The target was a PIN domain-containing protein from Calditrichota.

Target sequence: MKKSSNVFVDQSAWCAIIDPEHTWHGEARTYYATLLERGARLFTNNIVLDQTISYLNQNLNSSVAAEFLSIIDESVLNVSLRLDWISRRARRNAIENLFNANNTSLNLYHFYILETLKRKRIDFVFTFDPALQAFDYPLMPQKR

Starting minibinder sequence: MSEEQRESLVWLLLHFVATPAKRAPQGGENERMYAHAVEKAAELSGLTEAEVRREVDAILAAQ

In silico complex, binder last:
């Protein structure tokens, strides 16, 4: 059988999928359909989800945020989405990496993503956030 | 919620929950999850459950 790619979905990608007014809404949904066709294993982490829920609540409305959370909880239960819970050690590593980095485009959120990318052996990142270029992982759908 | 927002949520529900549940080996939990996802999608969209089930079948057929 073919090996499936491990793909991490960040906040910018979730928001693009959900928000119909997002600049990249159509591109995000098209790319996600491609991932499904190829049988990709989809990952995210609790930091990304928390940020996404907060964004949807603030910028759309609480009903959208609540339904998104419900859908994600169901998808984790049926293993169509794999949720990485950031550990105390991963948090310590992320904070240390933040303090050692001299890149003003990167914040703690990005270093939490990096922890999951390494631990889950992510092949590429589904994102629209150009700051992630710093991490030597292929970015999709907008290669950079 | 706007209609566009409802459509986006239904799209996510069908792709992340309904189709995986229907594709999985049937029995118990997967059957209940599929039925629940169809019911929720119908509620959000205003479609019938039969229409939602046809949409899920179309998504699976395209894969």
């Amino acid at each position: 059988m073919k090996k499936s790619s491990n793909v991490f979905v960040d906040q910018s990608a979730w928001c693009a999928i959900i928000d119909p007014e997002h600049t990249w809404h159509g591109e995000a949904r098209t790319y996600y359909a491609t991932l499904l066709e190829r049988g990709a294993r989809l990952f995210t982490n609790n930091i990304v989800l928390d940020q996404t829920i907060s964004y949807l609540n603030q910028n759309l409305n609480s009903s959208v945020a609540a339904e998104f959370l419900s859908i994600i909880d169901e998808s984790v239960l049926n293993v169509s989405l794999r949720l990485d819970w950031i550990s105390r050690r991963a948090r310590r590593n992320a904070i240390e990496n933040l303090f050692n980095a001299n890149n003003t485009s990167l914040n703690l959120y990005h270093f939490y993503i990096l922890e999951t990318l390494k631990r889950k052996r992510i092949d590429f990142v589904f994102t629209f956030d150009p700051a992630l270029q710093a991490f030597d992982y292929p970015l999709m759908p907008q290669k950079r | 919620m706007s209609e566009e927002q409802r459509e986006s949520l239904v799209w996510l529900l069908l792709h992340f929950v309904a189709t995986p549940a229907k594709r999985a080996p049937q029995g118990g939990e997967n059957e209940r999850m599929y039925a629940h996802a169809v019911e929720k999608a119908a509620e959000l969209s205003g479609l019938t459950e039969a229409e939602v089930r046809r949409e899920v079948d179309a998504i699976l057929a395209a894969q």

Every structure and outcome here was predicted by computer, and none was measured in a laboratory.

The first mutant, M to E at position 1, S to N at position 8 and W to Y at position 11, was predicted to reduce affinity greatly. In the starting binder, M1 lay against target S63 and V64, S8 hydrogen-bonded to the backbone of target I18, and W11 covered target I17, R29 and Y32. The mutant could not be placed reliably, so a poorer fit of the larger amide or smaller ring was only a possibility.

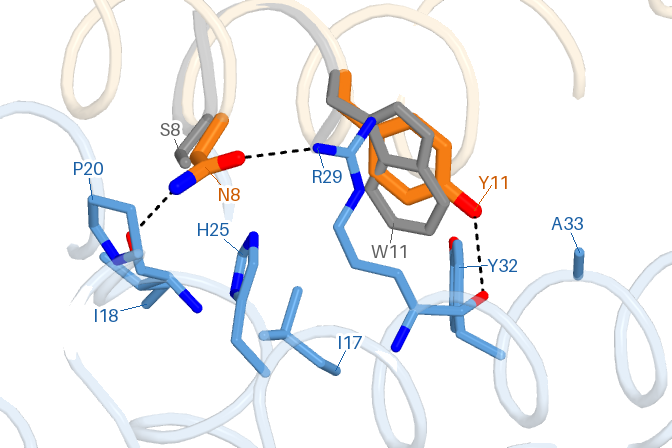
S to N at position 8 and W to Y at position 11 near target I18, R29 and Y32, with old side chains gray, new ones orange and target residues blue. In every panel, a dashed line is a polar contact in that particular model; only those that persist from model to model count as bonds in the text.

Following Q to T at position 5, S to W at position 8 and F to L at position 16, the modelled complex was far less stable. Binder T5 lost the hydrogen bond to target N61, and binder L16 no longer reached target W14, Y32 or L42. Binder W8 met target P20, H25 and R29, but the salt bridge from binder E7 to R29 disappeared.

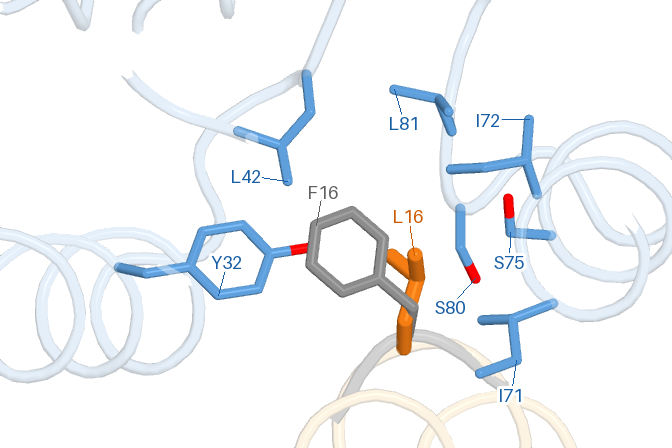
F to L at position 16, with target Y32, L42, S75 and S80.

Versus the running best, still the starting design, Q to R at position 5 with V to K at position 17 was predicted to bind far worse. Binder Q5 had rested on target P20, L60 and V64, and binder V17 on target E74 and S75. No dependable arrangement emerged, though the greasy surroundings of position 5 may have suited arginine poorly.

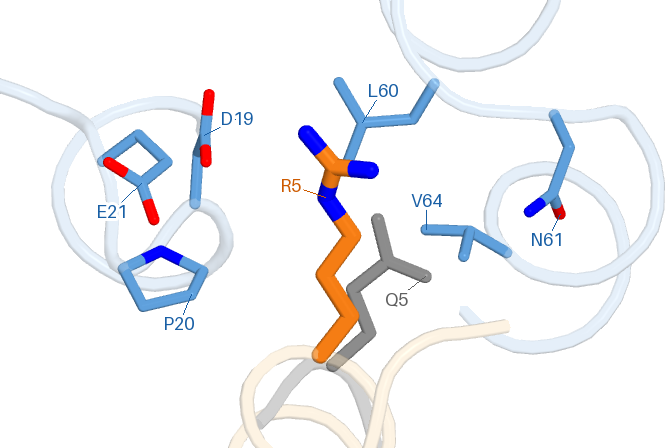
Q to R at position 5, with target P20, L60, N61 and V64.

When introduced together, L to Q at position 9, L to F at position 12 and L to K at position 44 severely impaired predicted binding. Binder L9 and L12 had covered a hydrophobic patch including target I18, V64, F68 and I71. Added polarity or bulk plausibly spoiled that fit, but the new contacts were uncertain.

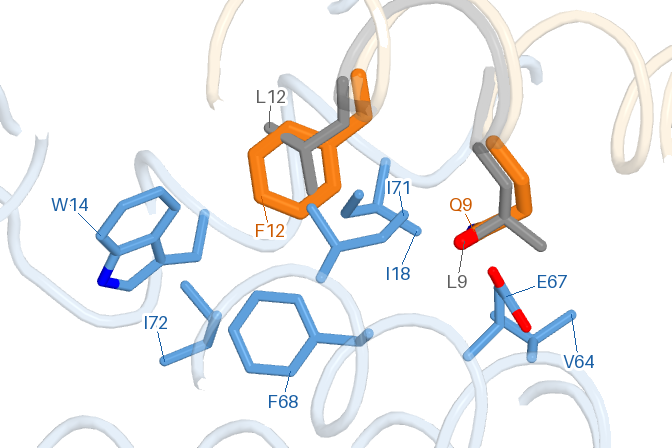
L to Q at position 9 and L to F at position 12, with target I18, F68 and I71.

The mutant with S to K at position 8 and L to R at position 44 had much lower computed affinity. Binder S8 had sat close against the target backbone, where a long lysine might not fit, and binder L44 had touched target E67. Without a trustworthy structure, the cause stayed open.

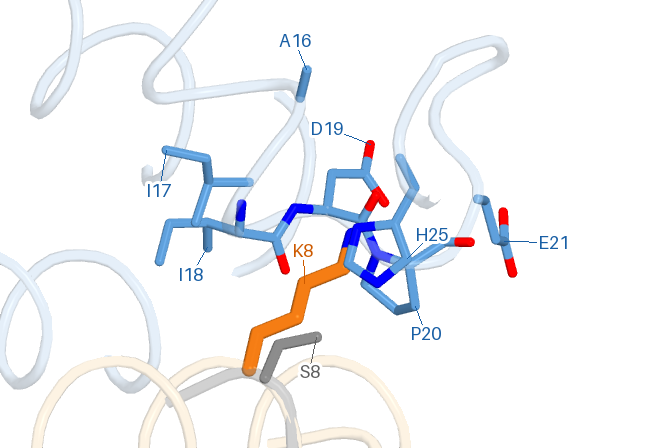
S to K at position 8, overlaid on the earlier design's pose, with target I18, P20 and H25.

Following E to F at position 4, F to W at position 16 and P to K at position 20, the predicted complex was more stable, and this mutant became the running best. Binder W16 left target W14 and Y32 to lie along E74, S75 and N78, hydrogen-bonding to S80. Binder K20 added hydrogen bonds to target S80 and the N78 backbone, while binder F4 kept the contact with target P20. The new donors may have suited this polar edge, though no mutation was tested alone.

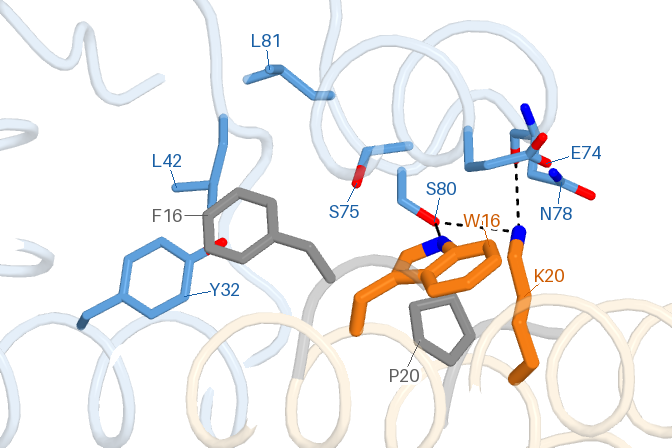
F to W at position 16 and P to K at position 20, with target S75, N78 and S80.

Versus the new running best, H to V at position 15 with S to R at position 45 was expected to bind far worse. Binder H15 had only grazed target A33 and L36, as binder S45 had target E67. These slight contacts did not explain the loss, and the mutant's placement was unresolved.

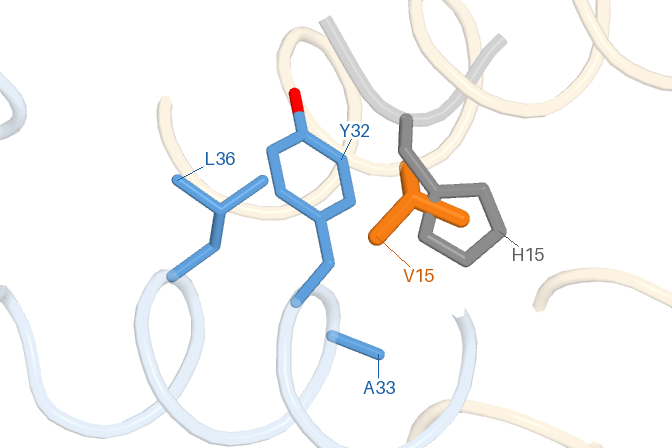
H to V at position 15, with target Y32, A33 and L36.

Introducing Q to L at position 5, E to K at position 7 and K to M at position 20 impaired modelled binding. Binder L5 and M20 retained packing but gave up their predecessors' hydrogen bonds. Reversing the charge at position 7 removed the salt bridge to target R29, so lost polar pairing was a likely cost.

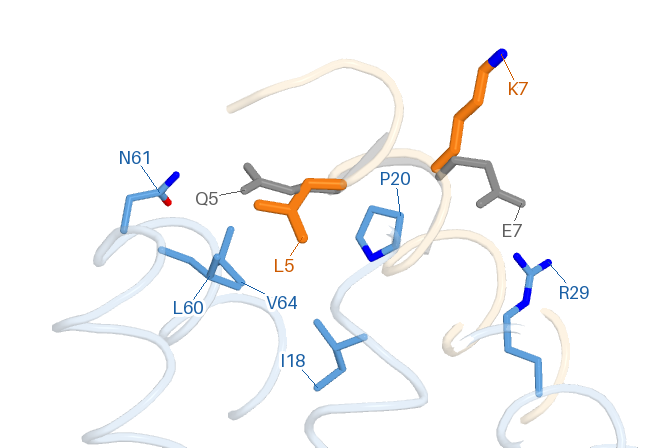
Q to L at position 5 and E to K at position 7, with target R29 and N61.

The combination of S to Y at position 8, L to H at position 12 and Q to R at position 63 sharply reduced predicted affinity. It yielded no reliable pose. Tyrosine may have crowded target I18, while histidine brought polarity where binder L12 had met target Y32, F68 and I71.

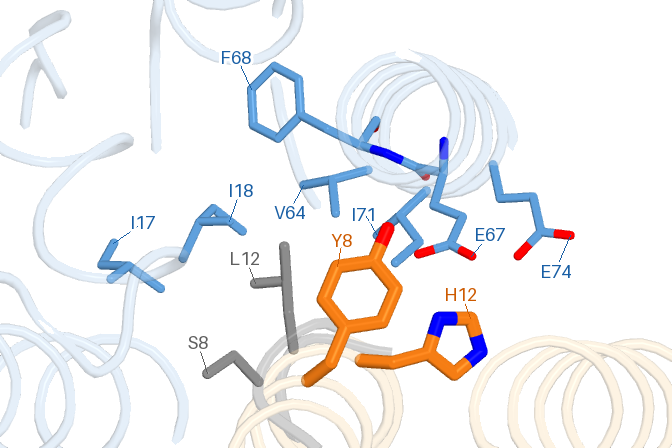
S to Y at position 8 and L to H at position 12, with target I18, F68 and I71.

Following F to Y at position 4, L to R at position 12 and K to A at position 22, the computed complex was much less stable. Its geometry was uncertain, but arginine would have put a charge in the hydrophobic patch. Alanine also removed binder K22, which had hydrogen-bonded to the backbone of target E37.

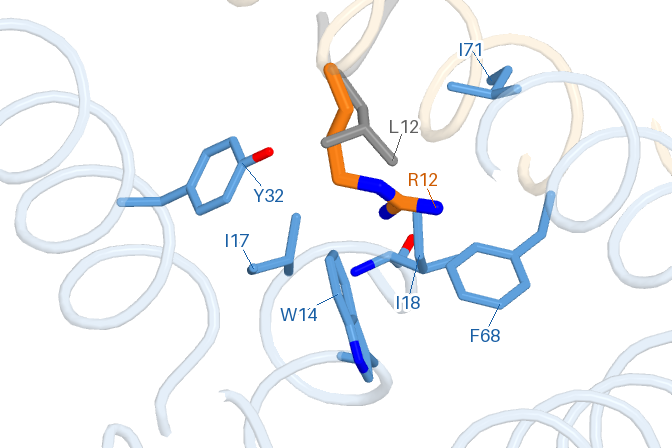
L to R at position 12, overlaid on the earlier design's pose, with target Y32, F68 and I71.

Versus the running best, Q to W at position 5, L to F at position 9 and L to I at position 12 were together predicted to bind far worse. Binder F9 kept leucine's partners, but binder W5 lost the hydrogen bond to target N61. Binder I12 exchanged target Y32, F68 and I71 for I17, suggesting that branching mattered as well as hydrophobicity.

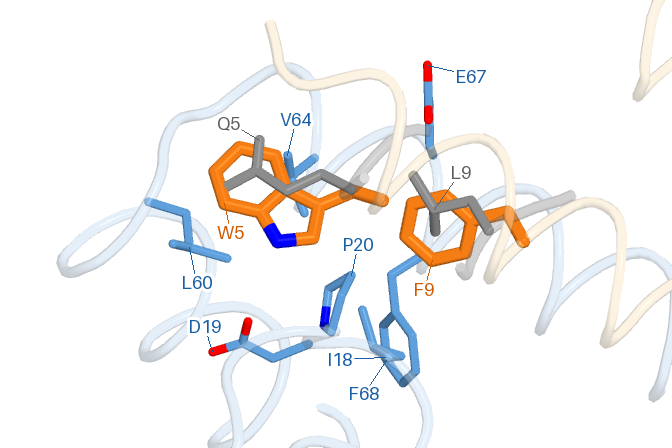
Q to W at position 5 and L to F at position 9, with target P20, V64 and F68.

When introduced into this binder, Q to K at position 5 and L to M at position 12 greatly weakened predicted binding. Binder M12 kept leucine's contacts and added target W14 and I17, whereas binder K5 made no lasting contact. The loss at position 5 may have outweighed the wider packing.

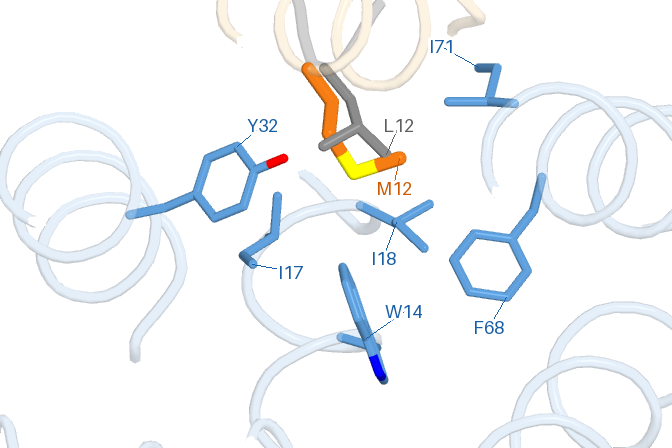
L to M at position 12, with target W14, I17, Y32 and F68.

The mutant with F to E at position 4 and K to V at position 20 enhanced computed affinity and became the running best. Binder E4 still rested on target P20, while binder V20 gave up lysine's hydrogen bonds and merely brushed target N78 and S80. Gains elsewhere may have compensated: binder L12 reached target I18, binder H15 met target L36, and binder W16 hydrogen-bonded to target N78.

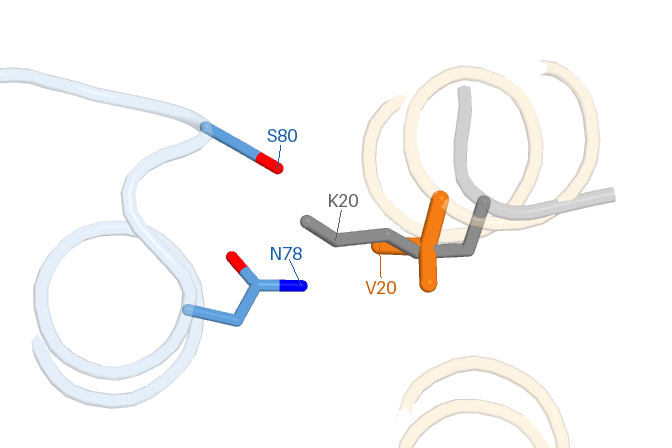
K to V at position 20, with target N78 and S80.

Following Q to H at position 5, R to M at position 23 and Q to R at position 63, the modelled complex was less stable. Binder H5 lost the hydrogen bond to target N61, and binder M23 lost the one to the backbone of target N78. Binder R63 hardly reached target E37, despite their opposite charges.

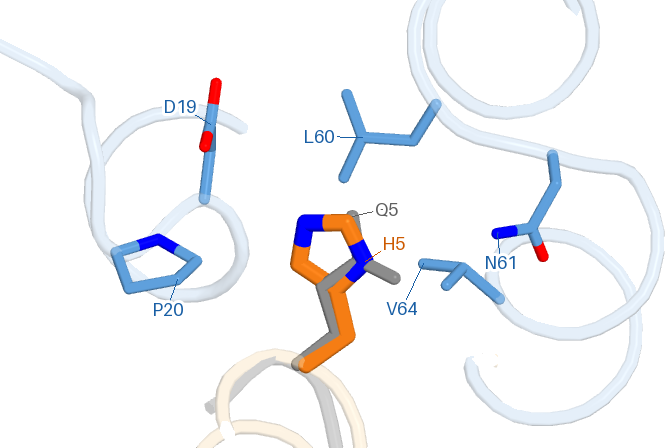
Q to H at position 5, with target P20, L60, N61 and V64.

Versus the running best, the mutant with L to S at position 9, K to R at position 22 and K to R at position 40 was predicted to bind far worse. Binder S9 hydrogen-bonded to target E67 but abandoned I18, V64, F68 and I71, probably a poor trade. Binder R22 lost the bonds to the backbone of target L36 and E37, while binder R40 preserved the salt bridge to target E74.

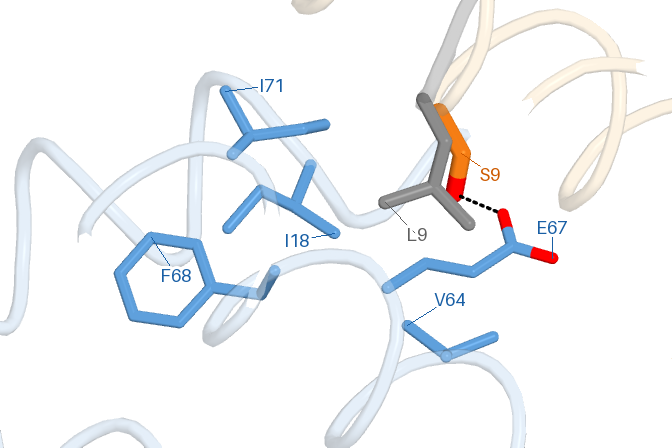
L to S at position 9, with target I18, E67, F68 and I71.

Introducing S to W at position 8 and L to F at position 9 strongly impaired computed binding. Binder F9 kept the same neighbours, but binder W8 lost the hydrogen bond to the backbone of target I18. The links from binder Q5 to target N61 and binder E7 to target R29 also vanished, as though the added bulk had displaced the helix.

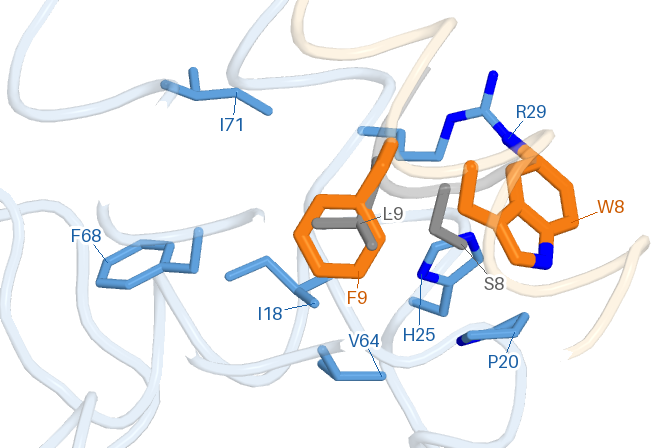
S to W at position 8 and L to F at position 9, with target I18, H25, R29 and F68.

The combination of W to F at position 16, H to Y at position 36 and K to R at position 40 raised predicted affinity and became the running best. Binder F16 settled among target W14, I71, I72, S75, S80 and L81, and binder L12 gained target W14 and I17. Binder Y36 lost histidine's hydrogen bond to target E74, while binder R40 kept the salt bridge there. Better hydrophobic burial seemed the likeliest benefit, although F16 was not tested alone.

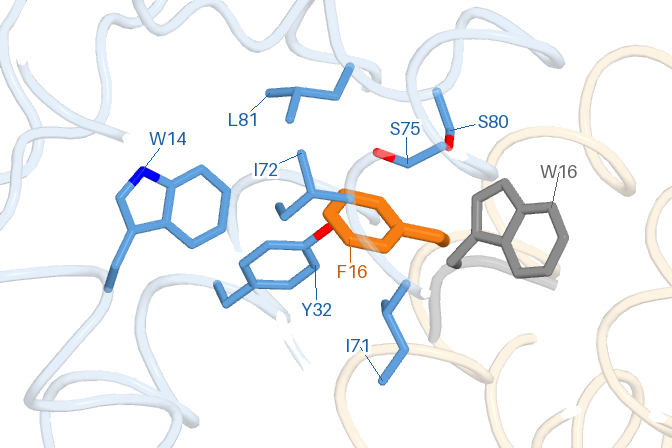
W to F at position 16, with target W14, I71, I72 and L81.

Following Q to E at position 5 and Y to R at position 36, the modelled complex was about equally stable, and neither mutation was kept. Binder E5, nearly glutamine's shape, preserved both the packing and the hydrogen bond to target N61. Binder R36 gave up only a glancing contact with target E74.

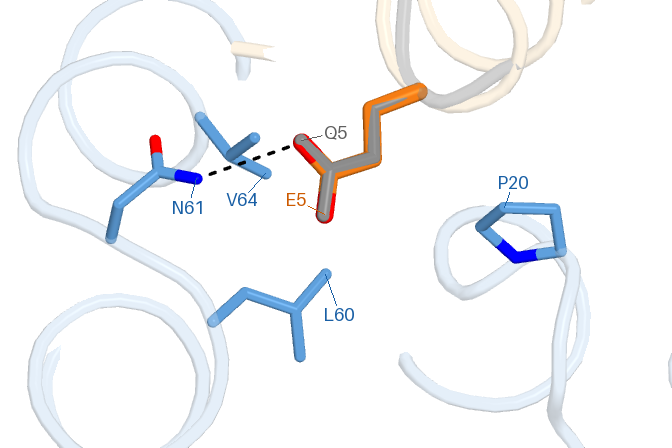
Q to E at position 5, with target P20, L60, N61 and V64.

Versus the running best, L to V at position 9 with A to Q at position 18 was expected to bind far worse. Binder Q18 still touched target L36, but binder V9 retained only target E67. Valine was apparently too short to reach the hydrophobic patch.

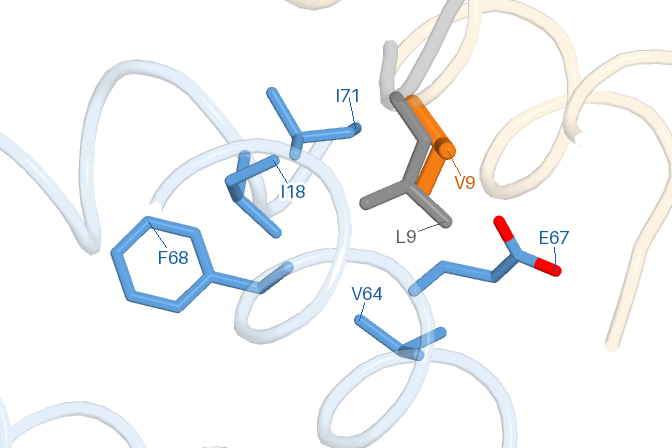
L to V at position 9, with target I18, V64, E67 and F68.

The best design overall was the seventeenth mutant, predicted to bind far better than the start, with a confidently modelled interface. Positions 4 and 16 had reverted, leaving P to V at position 20, H to Y at position 36 and K to R at position 40.

Final sequence: MSEEQRESLVWLLLHFVATVAKRAPQGGENERMYAYAVERAAELSGLTEAEVRREVDAILAAQ

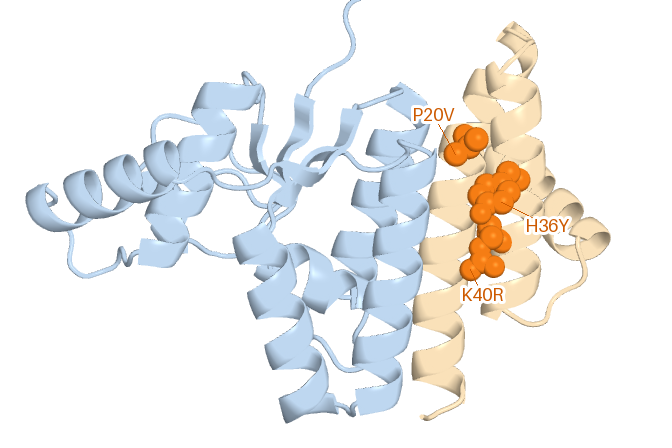
The whole final complex, with the target pale blue, the binder pale orange and side chains that differ from the start as orange spheres.

Because mutations always came in groups, preferences at single positions remained inferences. The predictions favored a hydrophobic face on the binder's first helix: leucines at 9 and 12 against target I18, F68 and I71, and an aromatic at 16, with phenylalanine near target W14 and L81 in the best design. Around this core they favored a small serine at 8 bonding to the target backbone, glutamine or glutamate at 5 for target N61, glutamate at 7 for target R29, and a positive side chain at 40 for target E74. Binder K22 and R23 supplied hydrogen bonds to the target backbone, and every improved design had lysine or valine instead of proline at 20. The predictions disfavored mutants that enlarged position 8, changed the shape or polarity of either core leucine, or gave up the hydrogen bond at position 5.